# Fitting a nanobody to an Escherichia tail fiber assembly protein

A tryptophan in a loop is the most distinctive residue of this site on the Escherichia tail fiber assembly protein. Its broad indole ring offers a surface for aromatic and aliphatic side chains, while the neighboring backbone offers hydrogen bonds.

Target sequence: MINIKNFTPYIPENPPVAWASYLISEDGQDWYECQTQFAEDTYKVAYGSDGIVRSISGDVSALFPLNMSVAEVESLPDGADIDGNWVFDGESVVARTLTAEEWQANAESQRSALISD

Starting nanobody (VHH): AVQLQASGGGFVQPGGSLRLSCAASGFSLSNYDVGWFRQAPGKEREFVSAINQVLGTTYYADSVKGRFTISRDNSKNTVYLQMNSLRAEDTATYYCAALRLGSYSDDEDDLFDYWGQGTQVTVSS

Predicted structure:
Amino acid sequence: MINIKNFTPYIPENPPVAWASYLISEDGQDWYECQTQFAEDTYKVAYGSDGIVRSISGDVSALFPLNMSVAEVESLPDGADIDGNWVFDGESVVARTLTAEEWQANAESQRSALISD
Amino acid sequence: AVQLQASGGGFVQPGGSLRLSCAASGFSLSNYDVGWFRQAPGKEREFVSAINQVLGTTYYADSVKGRFTISRDNSKNTVYLQMNSLRAEDTATYYCAALRLGSYSDDEDDLFDYWGQGTQVTVSS
């Protein structure tokens, strides 16, 4: 299971295209070079530091994980999408669960809107 | 594949100025690094200038440094090449090309998504 974390911009020492945009992972892997580690028949999932899934593709070359991590998964849950409702939990893509604080804030916002009308 | 259109070429006297535009249609240039190239009759295509998307860094061939300025306007989906102090040796067909972020190939011909129709720049007295 591939999970390469925290890609950020950098300038390689001998870039194949001097002016192109490059990313390096937290553990020192170039984004273009590390793409060969991913299998062709899997899903590649780019996720933010909050775990929220931001991009999904079967083609790793379609991703550009600026300030994100990339994981490989064999399957996705029904309805998995990049709408902010899905997270990578370290092994798989799962539905995002609101925290109690988020539930409380949403309830208070709805209540305040109703009272002010 | 992307579709790029270079425009703004023309006939100009030495010392004059032109502004070239590289406009994308059907897609957003915010996902691309963009380069300008030129080719004169009987010569090989040569690099002129580029701007990368992620760092915003600009690059120039030595022959154009201090005279040409590349810039990007994402609201117009366009990259510009401002060409000042033009010389006879700047006469060429100018092309723009885009390198998609997240795409890579060892084959230079496969690296760029589009090398559309060029725009002619002619500098003559």

Numbering runs sequentially along each chain, not by an antibody scheme. All structures and outcomes here are computed predictions, and no binding has been measured.

The tryptophan is target W19, initially surrounded by binder D33, F37, F47, A50, Y59, L99 and F112. Elsewhere, the binder's CDR2 reaches target P9 and I11, and its CDR3 reaches Y32 and F64. Each trial modifies the incumbent, the best design so far, and is compared with it.

## 1. A50Y, E108L and L111M

Binder A50 in CDR2 touches target W19. In CDR3, E108 has no stable partner and L111 rests against target V17. The triple substitution outperforms the starting design in silico and becomes the incumbent.

The pose shifts, and Y50, L108 and M111 all meet W19. Binder Y59 and Y104 gain hydrogen bonds to the target's A18 backbone and S21, respectively, while binder D33 loses much of its contact. Better burial of the indole probably helps, though no substitution can be credited individually.

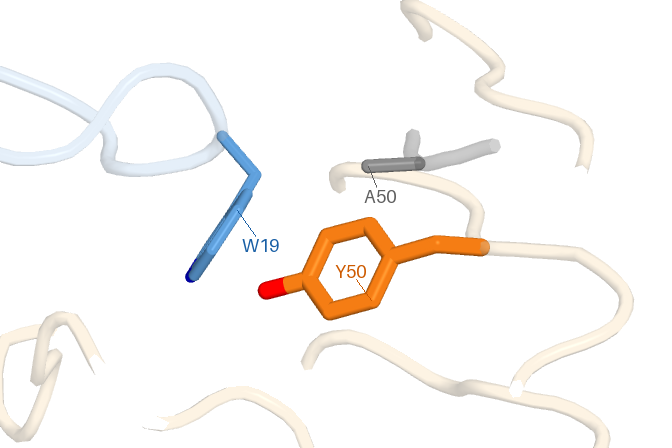
A50Y beside target W19, with the old side chain in gray, the new one in orange and the target in blue. Each close-up shows one of several predicted models, with close polar atoms joined by dashes; the text goes by what most predictions agree on, which may be fewer bonds.

## 2. N52S, Y104M and L108D

Binder N52 in CDR2 hydrogen-bonds to target S21 and the W19 backbone. In CDR3, Y104 lies against target A20, S21 and Y32, also bonding to S21, and L108 touches W19. The variant underperforms badly in silico and is dropped.

No reliable pose emerges. Shortening a hydrogen-bonding side chain, removing a ring and placing a charge beside the indole could each be costly.

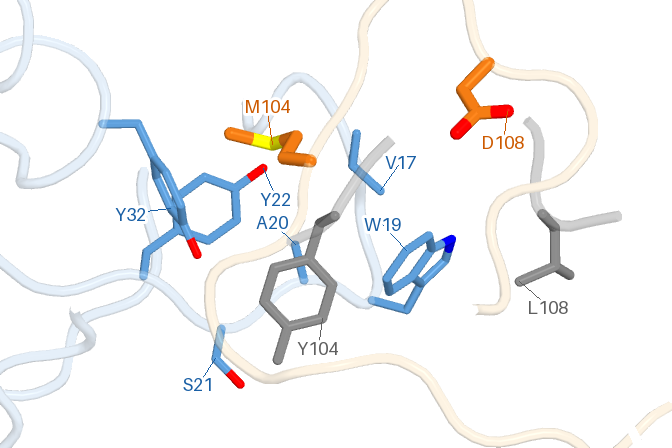
Y104M and L108D with target V17, W19, A20, S21, Y22 and Y32.

## 3. Y50W

Binder Y50, which rests on target W19, receives a larger ring system. In silico, this underperforms the incumbent.

W50 still touches W19, and some contacts appear elsewhere, but hydrogen bonds from binder Y104 to target S21 and from the binder's S105 backbone to W19 disappear. The extra bulk may displace neighbors from favorable positions.

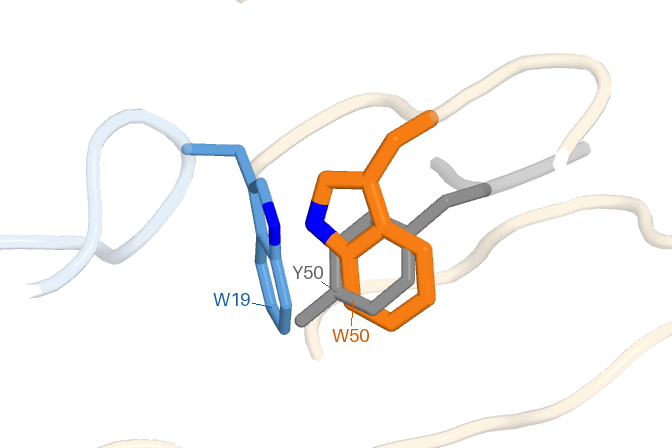
Y50W next to target W19.

## 4. L101Y

Binder L101 in CDR3 sits against target F64. With tyrosine there, the design underperforms by a wide margin in silico.

The complex cannot be placed with confidence, so the cause is uncertain. A compact, nonpolar leucine may fit against the phenylalanine where a longer ring with a polar tip cannot.

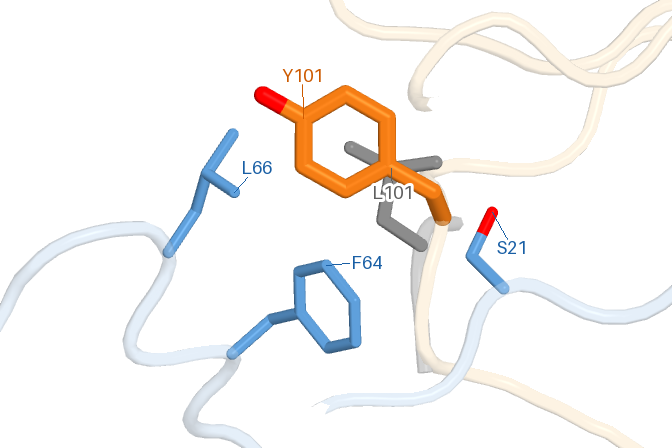
L101Y with target S21, F64 and L66.

## 5. L101Y and D106T

The substitution facing target F64 is now paired with a change at binder D106, a CDR3 residue that grazes target V17 and W19. The pair greatly underperforms in silico.

Again there is no dependable pose. Threonine does not rescue L101Y, and its own effect remains unknown.

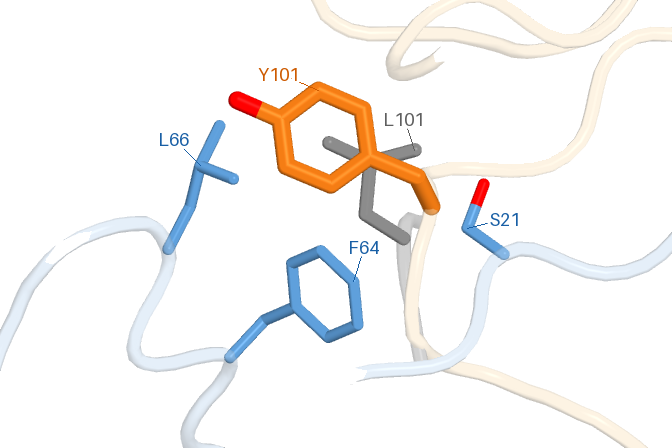
L101Y, one of this trial's substitutions, near target S21, F64 and L66.

## 6. Y50W and Y59I

Both of these CDR2 tyrosines touch target W19, and Y59 also hydrogen-bonds to the target's A18 backbone. Replacing them together yields a design that underperforms severely in silico.

Its pose is unresolved. Y50W alone costs less, which suggests that Y59I adds harm, perhaps because a β-branched side chain covers the indole poorly.

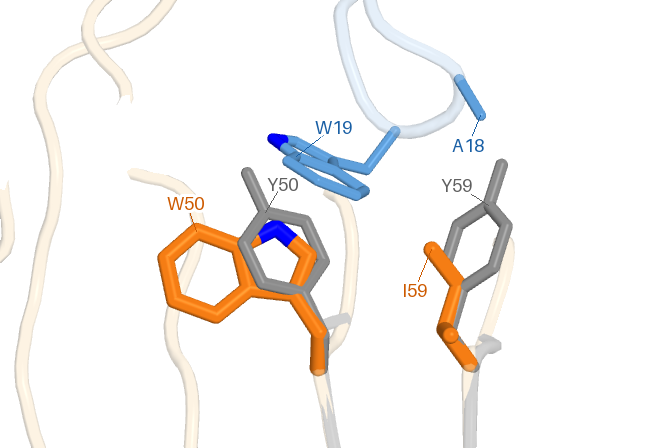
Y59I and Y50W, laid onto the incumbent's pose, with target A18 and W19.

## 7. D33N and Y59M

Binder D33 in CDR1 only brushes target W19, while binder Y59 contacts W19 and bonds to the A18 backbone. This variant outperforms the incumbent in silico, and both substitutions are carried forward.

N33 hydrogen-bonds to target S21, and M59 lies against A18 and W19. Binder Y50 gains a bond to the W19 backbone as N52 loses its own, framework F47 meets W19, and binder Y104 loses its bond to S21. A neutral amide may be easier to bury than a carboxylate, and flexible methionine may mold to the indole. Either or both could explain the gain.

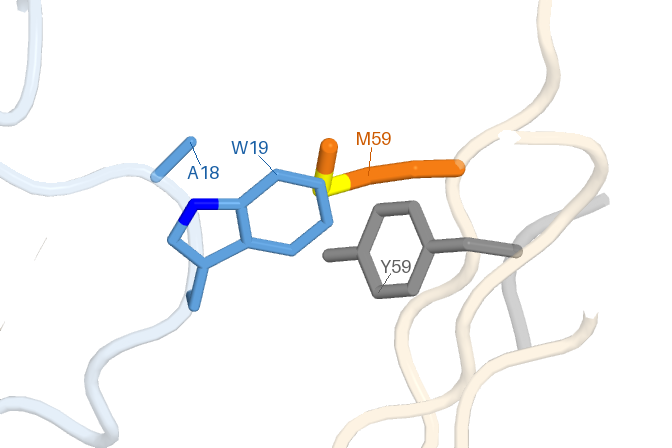
Y59M beside target A18 and W19.

## 8. Y50A and Y104G

Binder Y50 now both touches target W19 and bonds to its backbone, while binder Y104 nestles among target V17, A20, Y22 and Y32. Without these rings, the design underperforms heavily in silico.

The prediction settles on no trustworthy pose. Both patches presumably lose nonpolar contact, and glycine may also loosen CDR3.

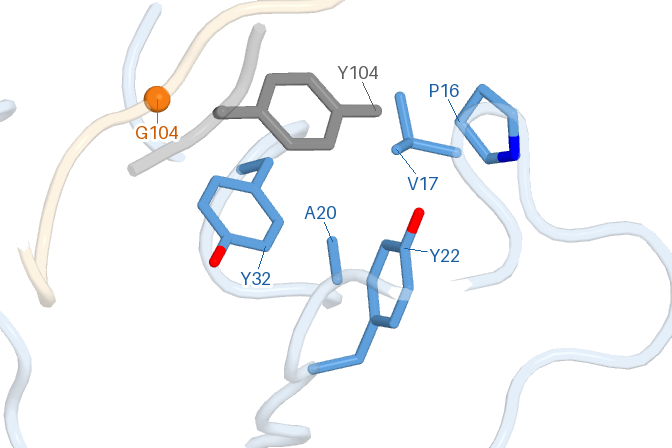
Y104G with target P16, V17, A20, Y22 and Y32.

## 9. Y50A and L55V

Two CDR2 side chains shrink: Y50, the partner of target W19, and L55, which spans target P9, Y10 and I11. In silico, the result underperforms the incumbent by far.

A50 hardly reaches W19, V55 keeps only I11, and binder N52 loses its bond to target S21. Both replacements appear too short, although their costs cannot be separated here.

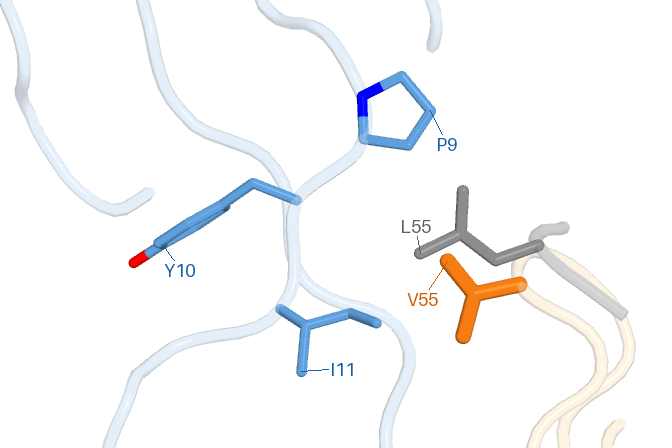
L55V alongside target P9, Y10 and I11.

## 10. L101Y

Binder L101, still against target F64, becomes tyrosine in a design that now carries N33 and M59. It underperforms sharply in silico.

As in trial 4, no credible pose is found. The repetition suggests a local misfit that changes around target W19 do not relieve.

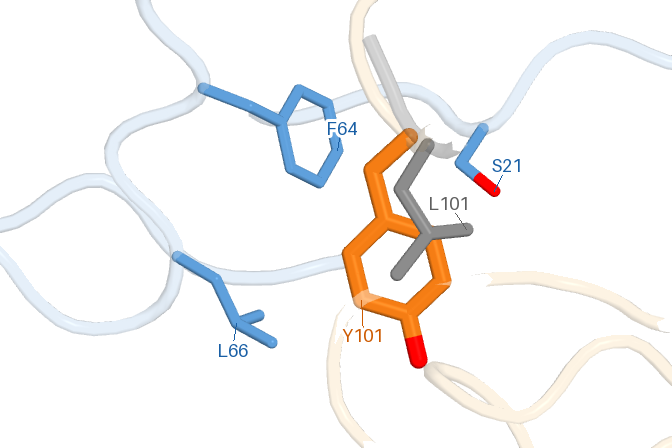
L101Y near target F64, with S21 and L66 also drawn.

## 11. R100L and S103W

In the binder's CDR3, R100 skims target S61 and A62, and S103 skims target A20 and Y32. The more hydrophobic pair underperforms in silico.

L100 finds no lasting partner, and W103 touches A20 and Y32 only lightly. The contacts explain little, though the added nonpolar surface seems to go unused.

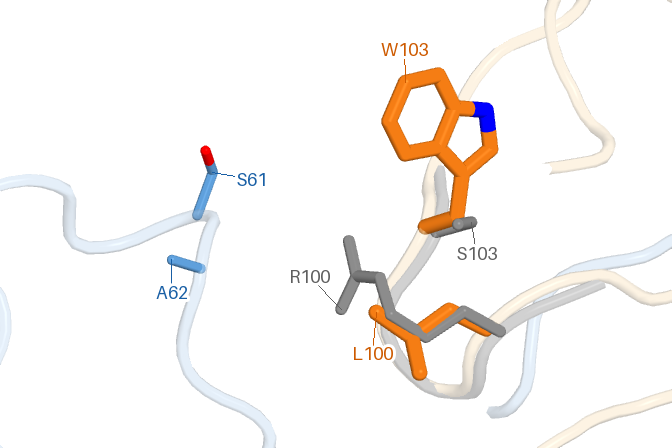
S103W and R100L with target S61 and A62.

## 12. Y50A and M59Y

Binder Y50, bonded to the backbone of target W19, and binder M59, against A18 and W19, return to their starting identities. The double reversion strongly underperforms in silico.

A50 touches W19 without the hydrogen bond. Y59 recovers its bond to A18, and binder N52 gains bonds to the target backbone, but binder Y104 loses target A20 and Y22. The new hydrogen bonds apparently cannot make up for the lost contacts.

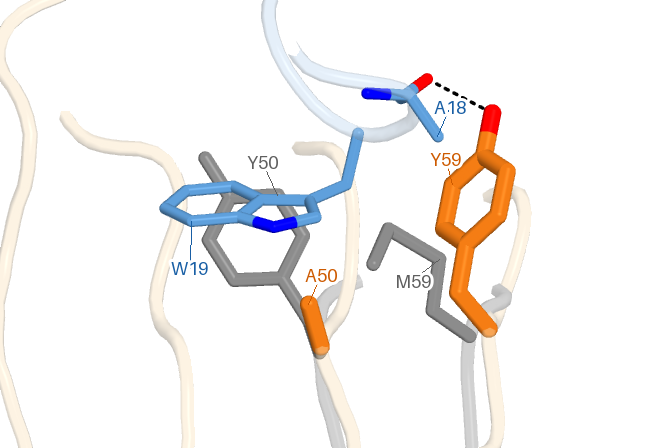
M59Y and Y50A beside target A18 and W19.

## 13. Y104W

Binder Y104 occupies the patch formed by target V17, A20, Y22 and Y32. Tryptophan in its place underperforms by a large margin in silico.

W104 keeps most of those partners, trading A20 for P16, while binder L55 loses target Y10. Such modest changes do not fully explain the drop, but the patch may suit tyrosine's particular size and shape.

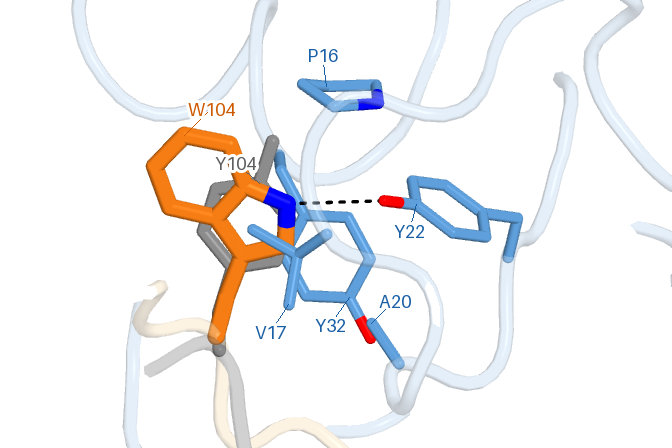
Y104W among target P16, V17, A20, Y22 and Y32.

## 14. Y50A

The only change is at binder Y50, which lies against target W19 and bonds to its backbone. In silico, the alanine variant underperforms drastically.

A50 still contacts W19, but the hydrogen bond is gone, and new contacts from binder F37, F47 and V54 do not compensate. This isolates the tyrosine's value, which probably comes from both ring and hydroxyl. Y50A alone could therefore account for the losses in trials 8, 9 and 12.

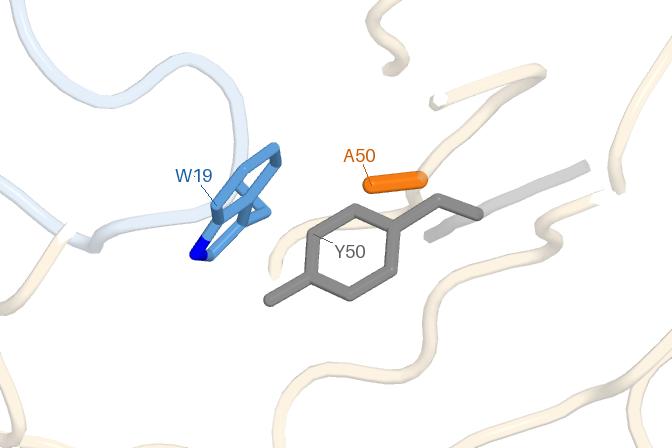
Y50A next to target W19.

## 15. S103W and M111V

In CDR3, binder S103 lightly touches target A20 and Y32, and binder M111 leans on target W19. Together, the substitutions underperform the incumbent in silico.

W103 now reaches W19, but V111 has no consistent target contact. Valine is probably too short, and the new tryptophan may be a poor replacement for the lost contact or a burden itself.

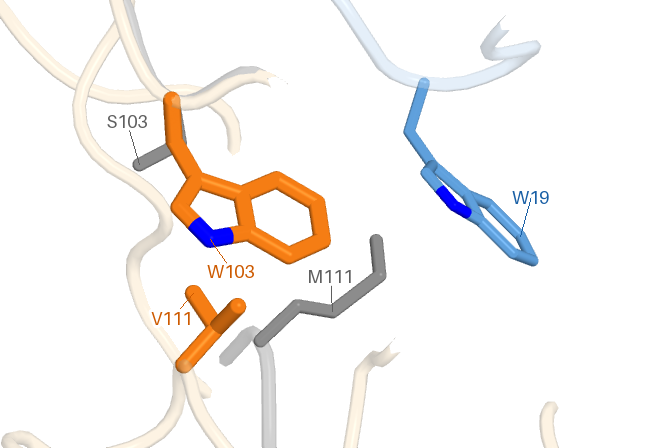
S103W and M111V around target W19.

## 16. G102S

Binder G102 in CDR3 makes glancing contact with target Y32, S61 and F64. The serine variant outperforms the incumbent in silico and replaces it.

S102 keeps those faint contacts and also brushes target A62 and L63. No firm new interaction explains the gain, though serine may fill a little space or restrain the loop.

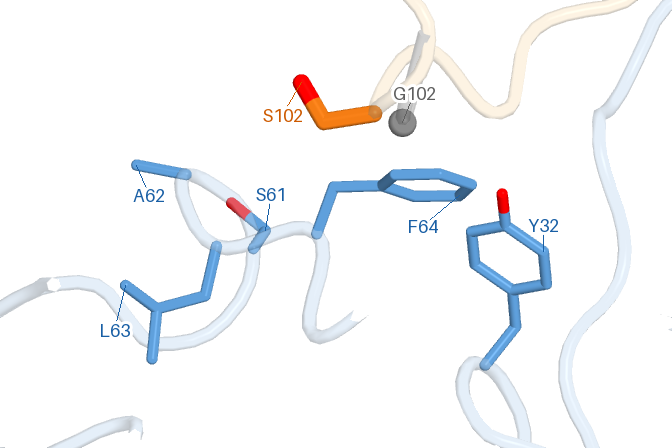
G102S with target Y32, S61, A62, L63 and F64.

## The resulting design

The best design is that of trial 16, carrying D33N, A50Y, Y59M, G102S, E108L and L111M. It far outperforms the starting nanobody in silico, and its interface is predicted with confidence.

Final sequence: AVQLQASGGGFVQPGGSLRLSCAASGFSLSNYNVGWFRQAPGKEREFVSYINQVLGTTMYADSVKGRFTISRDNSKNTVYLQMNSLRAEDTATYYCAALRLSSYSDDLDDMFDYWGQGTQVTVSS

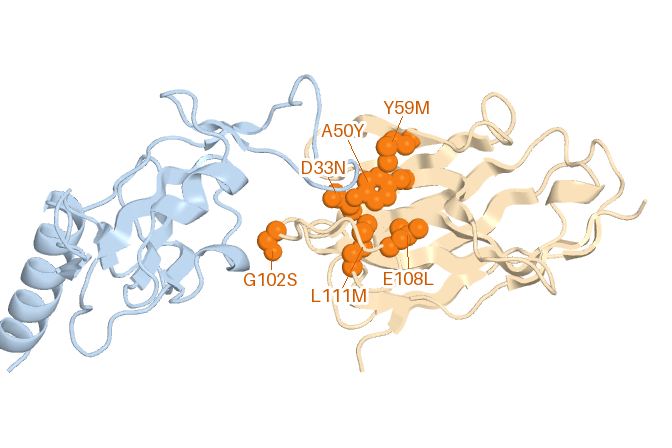
The whole final complex, with the target pale blue, the binder pale orange and the side chains that differ from the start as orange spheres.

## What this target wants from a binder

The predictions favor enclosing target W19. The clearest preference is for tyrosine at binder position 50, which touches that residue and bonds to its backbone. Binder F47, M59, L108 and M111 complete the nonpolar surround, while N33 and N52 offer neutral amides to target S21. Support for these comes from modelled contacts and combined substitutions, so it is less direct.

Beyond the tryptophan, the predictions favor leucine at binder 101 against target F64, tyrosine at 104 against target V17, A20, Y22 and Y32, and serine over glycine at 102. Binder L55 has the reach to cover target P9 through I11.

They argue against alanine or tryptophan at 50, tyrosine at 101 and tryptophan at 104, and more tentatively against tryptophan at 103 or a charge at 108. Across this site, the predictions favor side chains matched in size and shape to their patch over those that simply add aromatic bulk.